# Minibinder mutations against a CHAD domain-containing protein

The target is a CHAD domain-containing protein from the TACK group.

Target sequence: MQQAKELALSVQKDPGPRVKPRDLSDPILRRRYNKVVRKLGSKITSELPIVREDPSKVEELHVVRRDCKQLRYVLEMSEFSRPPKPLVTLRSWQDLLGTIRDHDVMIEYLRGLRKSAEIQVALNTEIENRSKNYRKFVEVSGENPVSRFVAKP

Starting binder sequence: MSAADLTIDRDGDFLAGKARLDPGRVLALFHDLDGPPDDTVDVYFMSSAAELPVIPELTIDQFREAAEETTDPLLKAAMEAFLEAIDEAQ

A model of the two together, with the target as the first chain:
Amino acid sequence: MQQAKELALSVQKDPGPRVKPRDLSDPILRRRYNKVVRKLGSKITSELPIVREDPSKVEELHVVRRDCKQLRYVLEMSEFSRPPKPLVTLRSWQDLLGTIRDHDVMIEYLRGLRKSAEIQVALNTEIENRSKNYRKFVEVSGENPVSRFVAKP
Amino acid sequence: MSAADLTIDRDGDFLAGKARLDPGRVLALFHDLDGPPDDTVDVYFMSSAAELPVIPELTIDQFREAAEETTDPLLKAAMEAFLEAIDEAQ
């Protein structure tokens, strides 16, 4: 309730644009955009070591996936239209993290079924495929493409 | 300025709404259908006129309440369009 009221009050206090419309070329709007980018980049940077060190951090990896998607959409709002290097890398991470998430969803589903030899074979297959894709993610995420938004001195 | 300015994109279990409310105000909204959390909306509001707080996460109930309380018709229309997209994705 308090957060909902803060949002409503914040919008009511915004008098709208005083400058030319169009894009993020407005220096104030660009500064606000950069603040959002830095916040998302900081979040991903703090989360990444946790999930890279422990494959059992299933929900934490989904949070990384979500944050990467959010940062991608925010970066796509840029009026310069040329994707920055982090955007290209985030798209590739998103594909891999999506595949890993599909395995995690299927693993959870299979674990909820009555055990049988057939279910166990399917479960082991999903776990093995998840492990392969997770190792690939650890390999490709060795360089953090969003750290430059956070590390600015 | 209407719900037609809100672009809603679905990528599997993730909804993203992007709206230019007017030339100096941009809104980004995100909802994870899969979770956890699967009952929240992340809100990023950016304005050229004034610095406003970023409210990164509201429950859907809080987001709906904010949409009912806002007097800004552009924001209200965008929030209602996003809520409808959430309901349709159920």

All structures and binding changes described here are computational predictions, and none is confirmed by measurement.

## Design 1: G35Y/V43Y/M46R

In the starting binder, the G35 backbone hydrogen-bonds to target H62, V43 rests on target L7, and M46 lies against target R32, Y33 and V36. Per the model, G35Y/V43Y/M46R probably lowers affinity sharply. No reliable binding pose emerges, and the loss cannot be assigned to any single mutation. The starting binder remains the current lead.

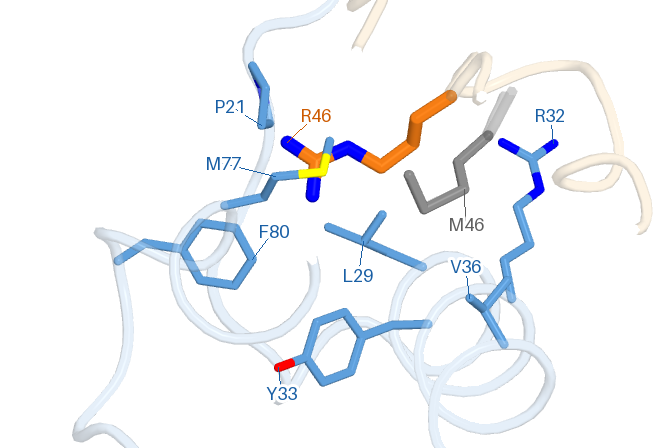
M46R, with the old side chain in gray, the new one in orange, and target residues including R32, Y33 and V36 in blue. These views use one predicted model apiece and draw its polar contacts as dashes; some don't hold up in repeat predictions, and the text doesn't count them.

## Design 2: S48Y

Binder loop residue S48 only grazes target D26, I28 and L29. S48Y is predicted to be a strongly affinity-reducing change. The model cannot place this variant with confidence; one possibility is that the loop sits too close to the target to fit a tyrosine ring.

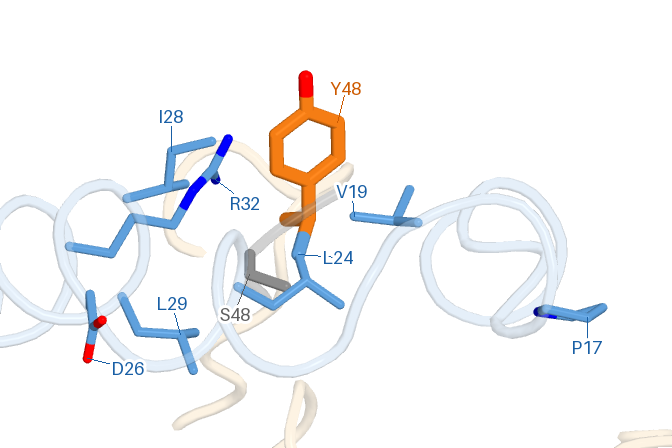
S48Y beside target D26, I28 and L29.

## Design 3: A16V/A49V/P53F

Binder A16 contacts target Y73, A49 contacts target P15, and P53 just reaches target S10. As a result of A16V/A49V/P53F, much of the predicted affinity is lost. The pose becomes uncertain. All three side chains grow, so crowding is plausible, but their effects cannot be separated.

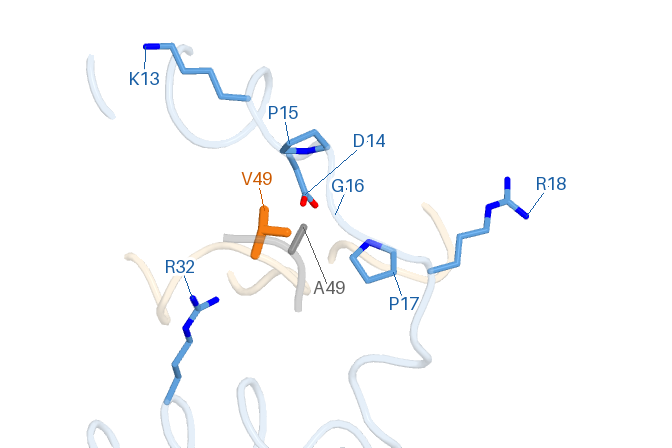
A49V with target D14, P15 and their neighbors.

## Design 4: S47N

On binder strand 4, S47 hydrogen-bonds to target D14 and, through its backbone, to target R32. The computed verdict on S47N is greatly reduced binding. There is no dependable pose to explain why, though asparagine may put its polar groups in the wrong place.

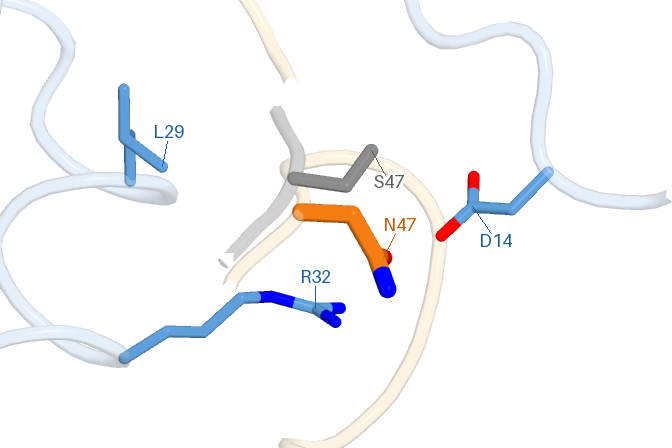
S47N with target D14, L29 and R32.

## Design 5: R20Y

Binder R20, on strand 2, forms a salt bridge with target E79 and a hydrogen bond to the backbone of target R22. Per the model, R20Y probably boosts affinity, and it becomes the current lead.

The tyrosine lies against target R22 and hydrogen-bonds to the backbone of target M77. Binder K18 also gains contact with target Y73, and binder D34 with target H62. A neutral ring likely suits this site because it can pack beside the target arginine without charge repulsion.

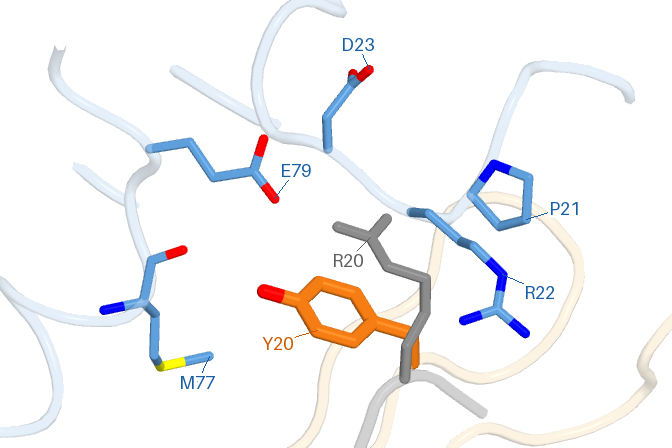
R20Y among target R22, M77 and E79.

## Design 6: Y44W

Binder Y44, on strand 4, rests on target V36 and L40 and hydrogen-bonds to target Q70. In the modelled complex, Y44W is an affinity-reducing change. Tryptophan keeps these interactions and also reaches target K39, while binder D34 loses target H62. The larger ring may fit less comfortably between the target helices despite its added contact.

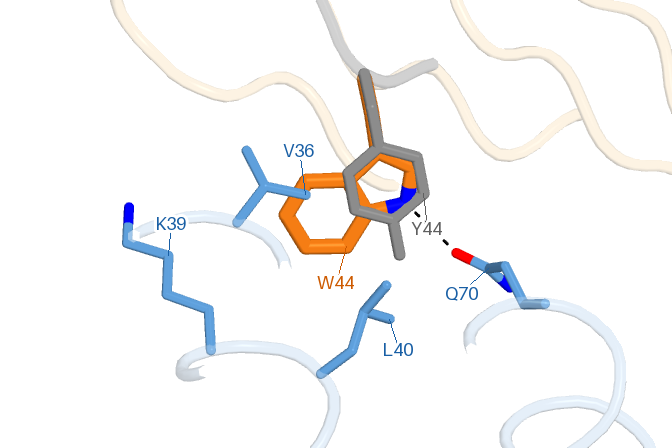
Y44W against target V36, K39, L40 and Q70.

## Design 7: S47W

In the current lead, binder S47 hydrogen-bonds to target D14. As a result of S47W, predicted affinity drops. Tryptophan still bonds to D14, lies against it and adds a backbone hydrogen bond to target R32, but binder V43 leaves target L7. The local contacts do not explain the loss; the extra bulk may disturb neighboring packing.

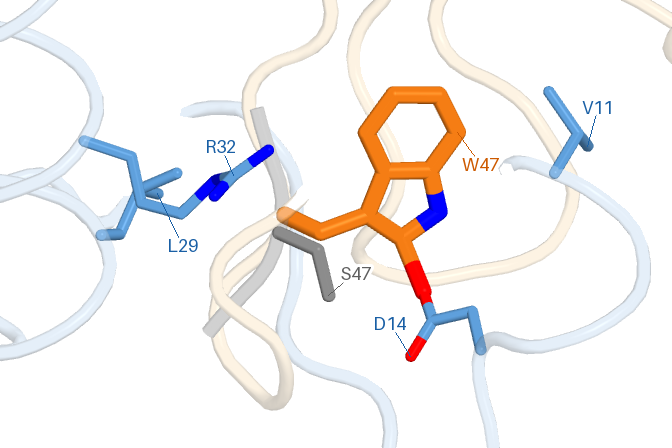
S47W near target V11, D14, L29 and R32.

## Design 8: A28S

Binder A28, on strand 3, touches target M77. The model's verdict on A28S is reduced binding. Serine still meets M77, but binder F30 loses target V74, and binder F14 trades target Q70 for H62 and R65. A hydroxyl probably fits poorly in this nonpolar patch and unsettles the nearby rings.

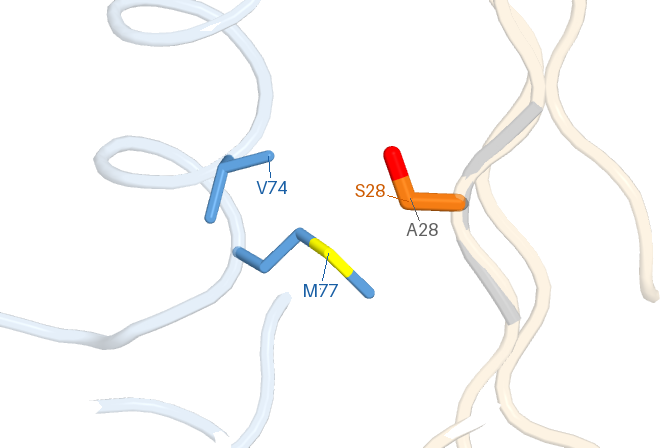
A28S with target V74 and M77, the old binder superimposed on the new pose.

## Design 9: T70D

Binder T70 sits in a loop, in marginal contact with target A8 and Q12. Per the model, T70D probably lowers affinity. Aspartate finds no lasting partner on the target, and binder D34 and S48 lose target H62 and I28, respectively. The effect seems indirect, with no clear cause in the contacts.

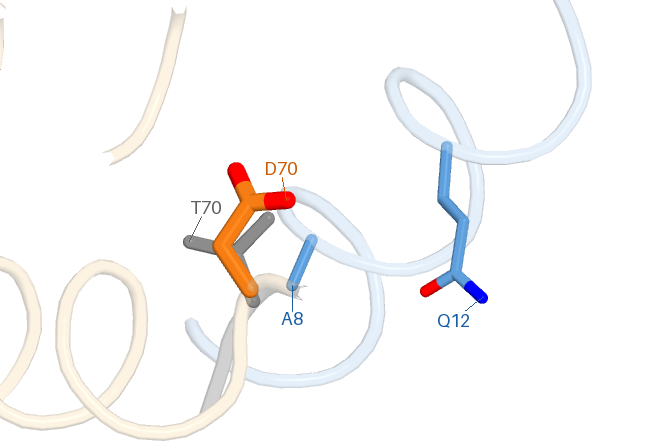
T70D near target A8 and Q12.

## Design 10: Y44F

Y44F removes the hydroxyl from binder Y44, which bonds to target Q70 while its ring covers target V36 and L40. The change is computed to be strongly affinity-reducing. Phenylalanine retains the hydrophobic packing but cannot make the hydrogen bond. Since tryptophan keeps that bond and suffers less, the site appears to want both a donor for Q70 and a ring of tyrosine's size.

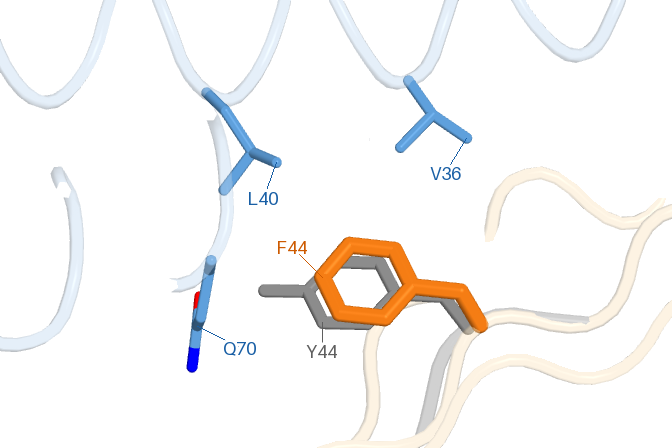
Y44F with target V36, L40 and Q70.

## Design 11: M46K

Binder M46 nestles against R32, Y33 and V36 on a target helix. With M46K, a large share of the predicted affinity is lost, and no trustworthy pose remains. Lysine likely pays for burying a positive charge on a largely nonpolar surface beside an arginine. M46R may have the same problem in design 1.

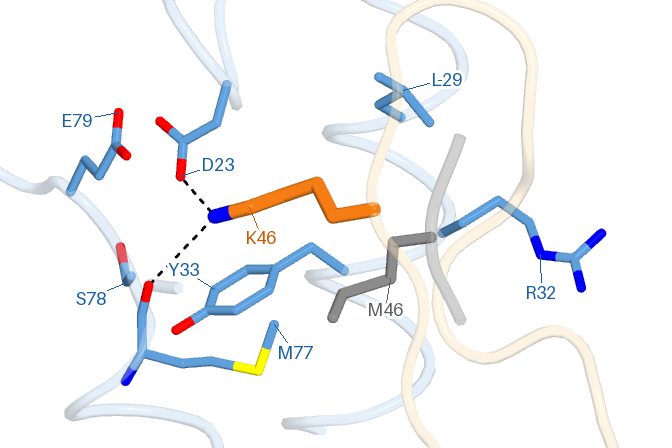
M46K with target L29, R32, Y33 and M77.

## Design 12: G24K

Binder loop residue G24 lightly brushes target P17, V19 and L29. The predicted verdict on G24K is improved binding, so the current lead now carries R20Y/G24K.

Lysine lies against target D26 and the binder shifts. Its Y20 gains packing with target M77, while V43, F45 and S47 give up contacts with target L7, V11 and D14, respectively. Attraction to the acidic D26 may help, although no salt bridge is modelled and the new pose could matter as much.

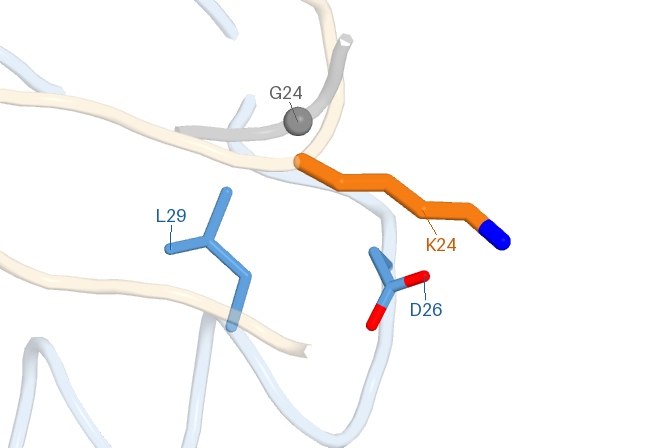
G24K with target D26 and L29, the old binder overlaid on the new pose.

## Design 13: D5S/D34N/I55T

Binder D5 and D34 form salt bridges with target R22 and R101, respectively, and I55 skims target K43. Per the model, D5S/D34N/I55T probably leaves affinity about the same, and the current lead is kept.

Serine hydrogen-bonds to R22, asparagine hardly reaches R101, and threonine has no stable contact. New backbone hydrogen bonds, from binder A3 to target R22 and from binder L6 to target S10 and Q12, may offset the lost charge pairs.

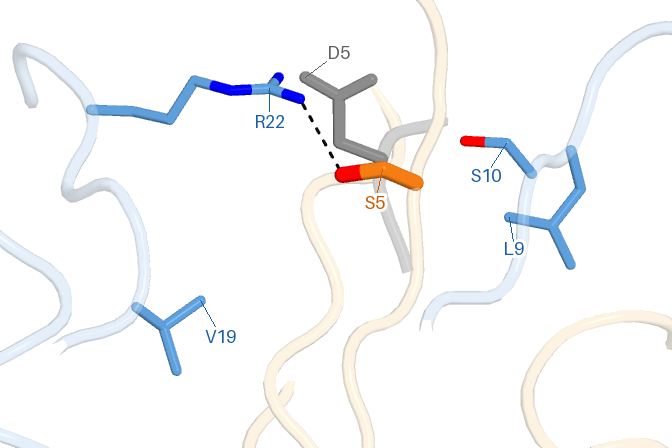
D5S with target L9, S10, V19 and R22.

## Design 14: K18V/M46I/E69R

Binder K18 contacts target Y73 and M77 and pairs with target E76. Binder M46 meets target R32, Y33 and V36, while binder E69 has no consistent target partner. K18V/M46I/E69R is predicted to be affinity-enhancing, and all three mutations join the current lead.

Valine contacts target V19 and M77, isoleucine adds target L29 to methionine's partners, and arginine stays off the interface. Binder D9, R10 and D11 now engage target R18, while binder D13 loses its salt bridge with target R65. Valine and isoleucine suit strands and nonpolar surfaces, which may explain the gain, but no mutation is tested alone.

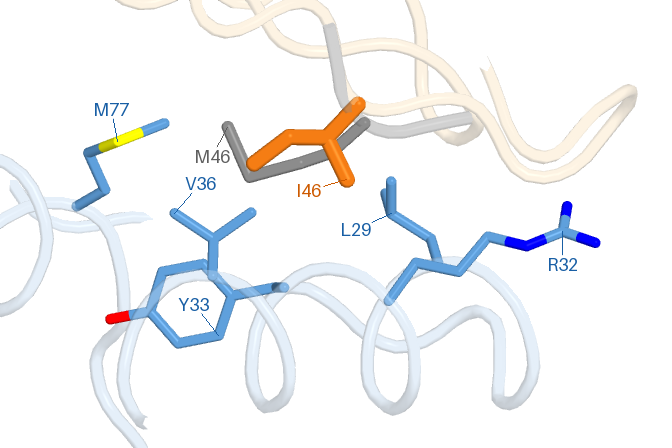
M46I against target L29, R32, Y33 and V36.

## Design 15: D9P

Binder D9, on strand 1, makes a salt bridge with target R18 and a hydrogen bond to target Y73, packing against both. The modelled verdict on D9P is much weaker binding. Proline only grazes target G16, and binder D5, R10 and D11 also lose contacts with the target loop holding R18 and R22. Besides removing the charge, proline lacks a backbone NH and probably distorts the strand.

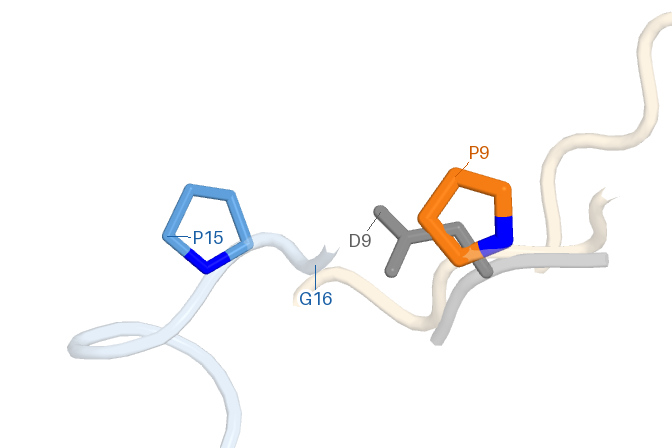
D9P near target P15 and G16, with the old binder aligned to the new pose.

## Design 16: Y20R

Binder Y20 now lies against target R22, L24 and M77 and hydrogen-bonds to the backbones of target K20 and M77. Per the model, the reversion Y20R probably lowers affinity. Arginine makes only glancing contact with target D23 and L29, and binder D9 and R10 release target R18. This supports the reading from design 5 that tyrosine helps anchor the basic target loop.

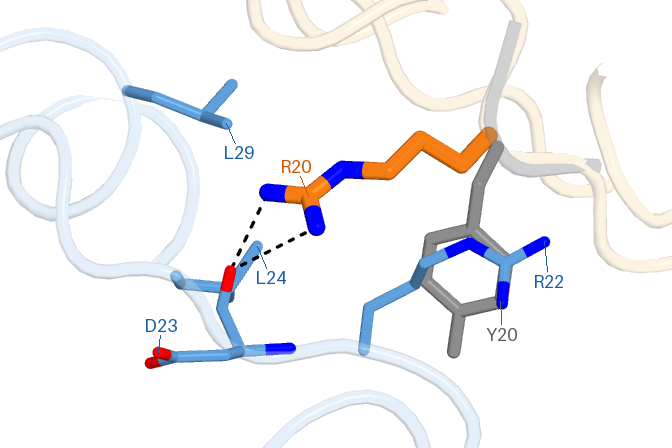
Y20R with target R22, D23, L24 and L29, the old binder superimposed on the new pose.

## Design 17: E51M

Binder loop residue E51 leans on target R32 and forms a salt bridge with target K35. E51M is computed to be roughly affinity-neutral and is not carried forward. Methionine scarcely meets either residue, while binder D42 gains packing with target Q70. The salt bridge seems to contribute little, as is common for charge pairs exposed to water.

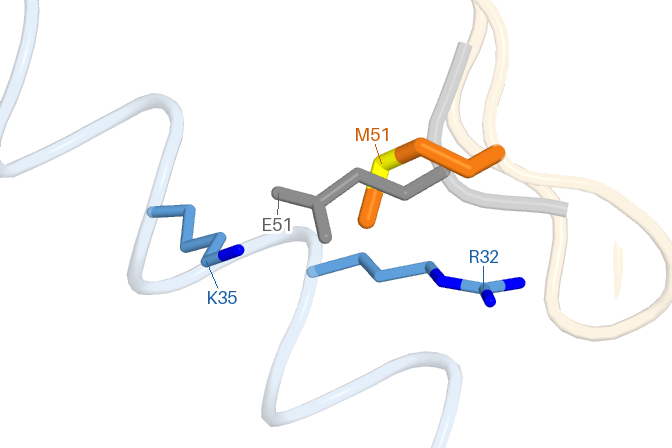
E51M beside target R32 and K35.

## Design 18: T7M/P36E/I46F

Binder T7 contacts target V19, P36 is at the edge of target E59 and R101, and I46 fits against target L29, R32, Y33 and V36. As a result of T7M/P36E/I46F, predicted affinity falls steeply.

Methionine moves to target K20, glutamate brings a like charge near target E59, and phenylalanine exchanges target L29 and R32 for M77. Binder Y20 also loses its packing with target L24 and M77. Repulsion and an oversized ring are both plausible causes, but neither is isolated.

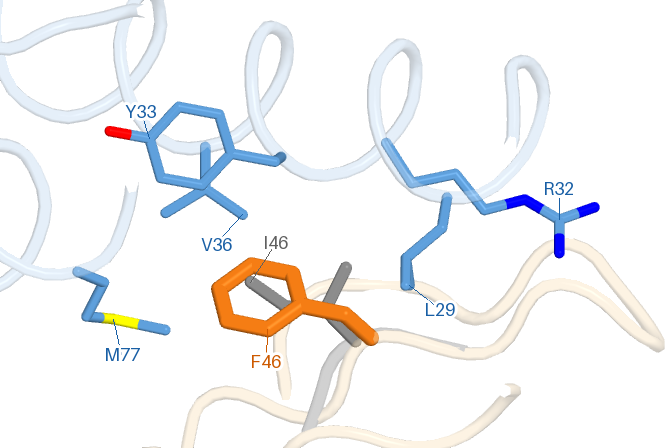
I46F with target L29, R32, Y33, V36 and M77.

## Final design

The best binder is design 14, which carries K18V/R20Y/G24K/M46I/E69R. It is predicted to bind far better than the start, with a confidently modelled interface.

Final binder sequence: MSAADLTIDRDGDFLAGVAYLDPKRVLALFHDLDGPPDDTVDVYFISSAAELPVIPELTIDQFREAAERTTDPLLKAAMEAFLEAIDEAQ

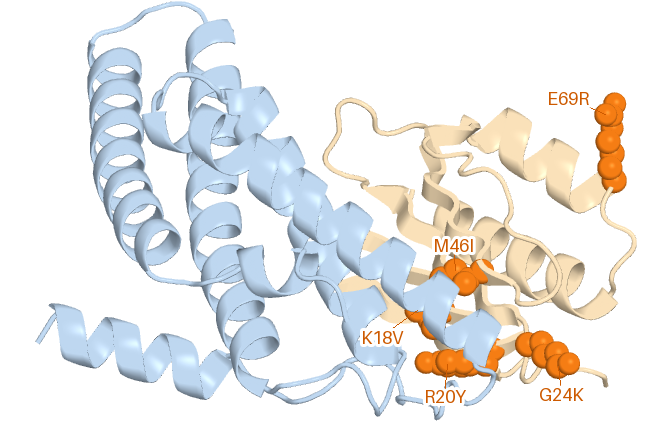
The final complex, with the target in pale blue, the binder in pale orange, and side chains that differ from the start as orange spheres.

## What this target wants from a binder

The predictions favor a nonpolar sheet face laid across the target helices. Binder F14, A16 and F30 gather around target Y73, while binder V18 and V26 cover target M77. Position 46 suits a medium-sized hydrophobic side chain facing target L29, R32, Y33 and V36, although isoleucine there and valine at 18 are supported only as part of a combination.

Tyrosine is favored at binder positions 20 and 44, where it both packs and hydrogen-bonds, to the target backbone and to target Q70, respectively. Lysine is favored at binder position 24, near target D26. Binder D9 and D11 complement target R18, K69 and R72, whereas the salt bridges of binder E51, and possibly D5 and D34, appear replaceable.

The predictions disfavor a positive charge at binder position 46, phenylalanine or tryptophan at 44, proline at 9, serine at 28, aspartate at 70, and the larger side chains tried at 47 and 48. An acid near target E59 and an aromatic ring at binder position 46 are also suspect, on weaker evidence.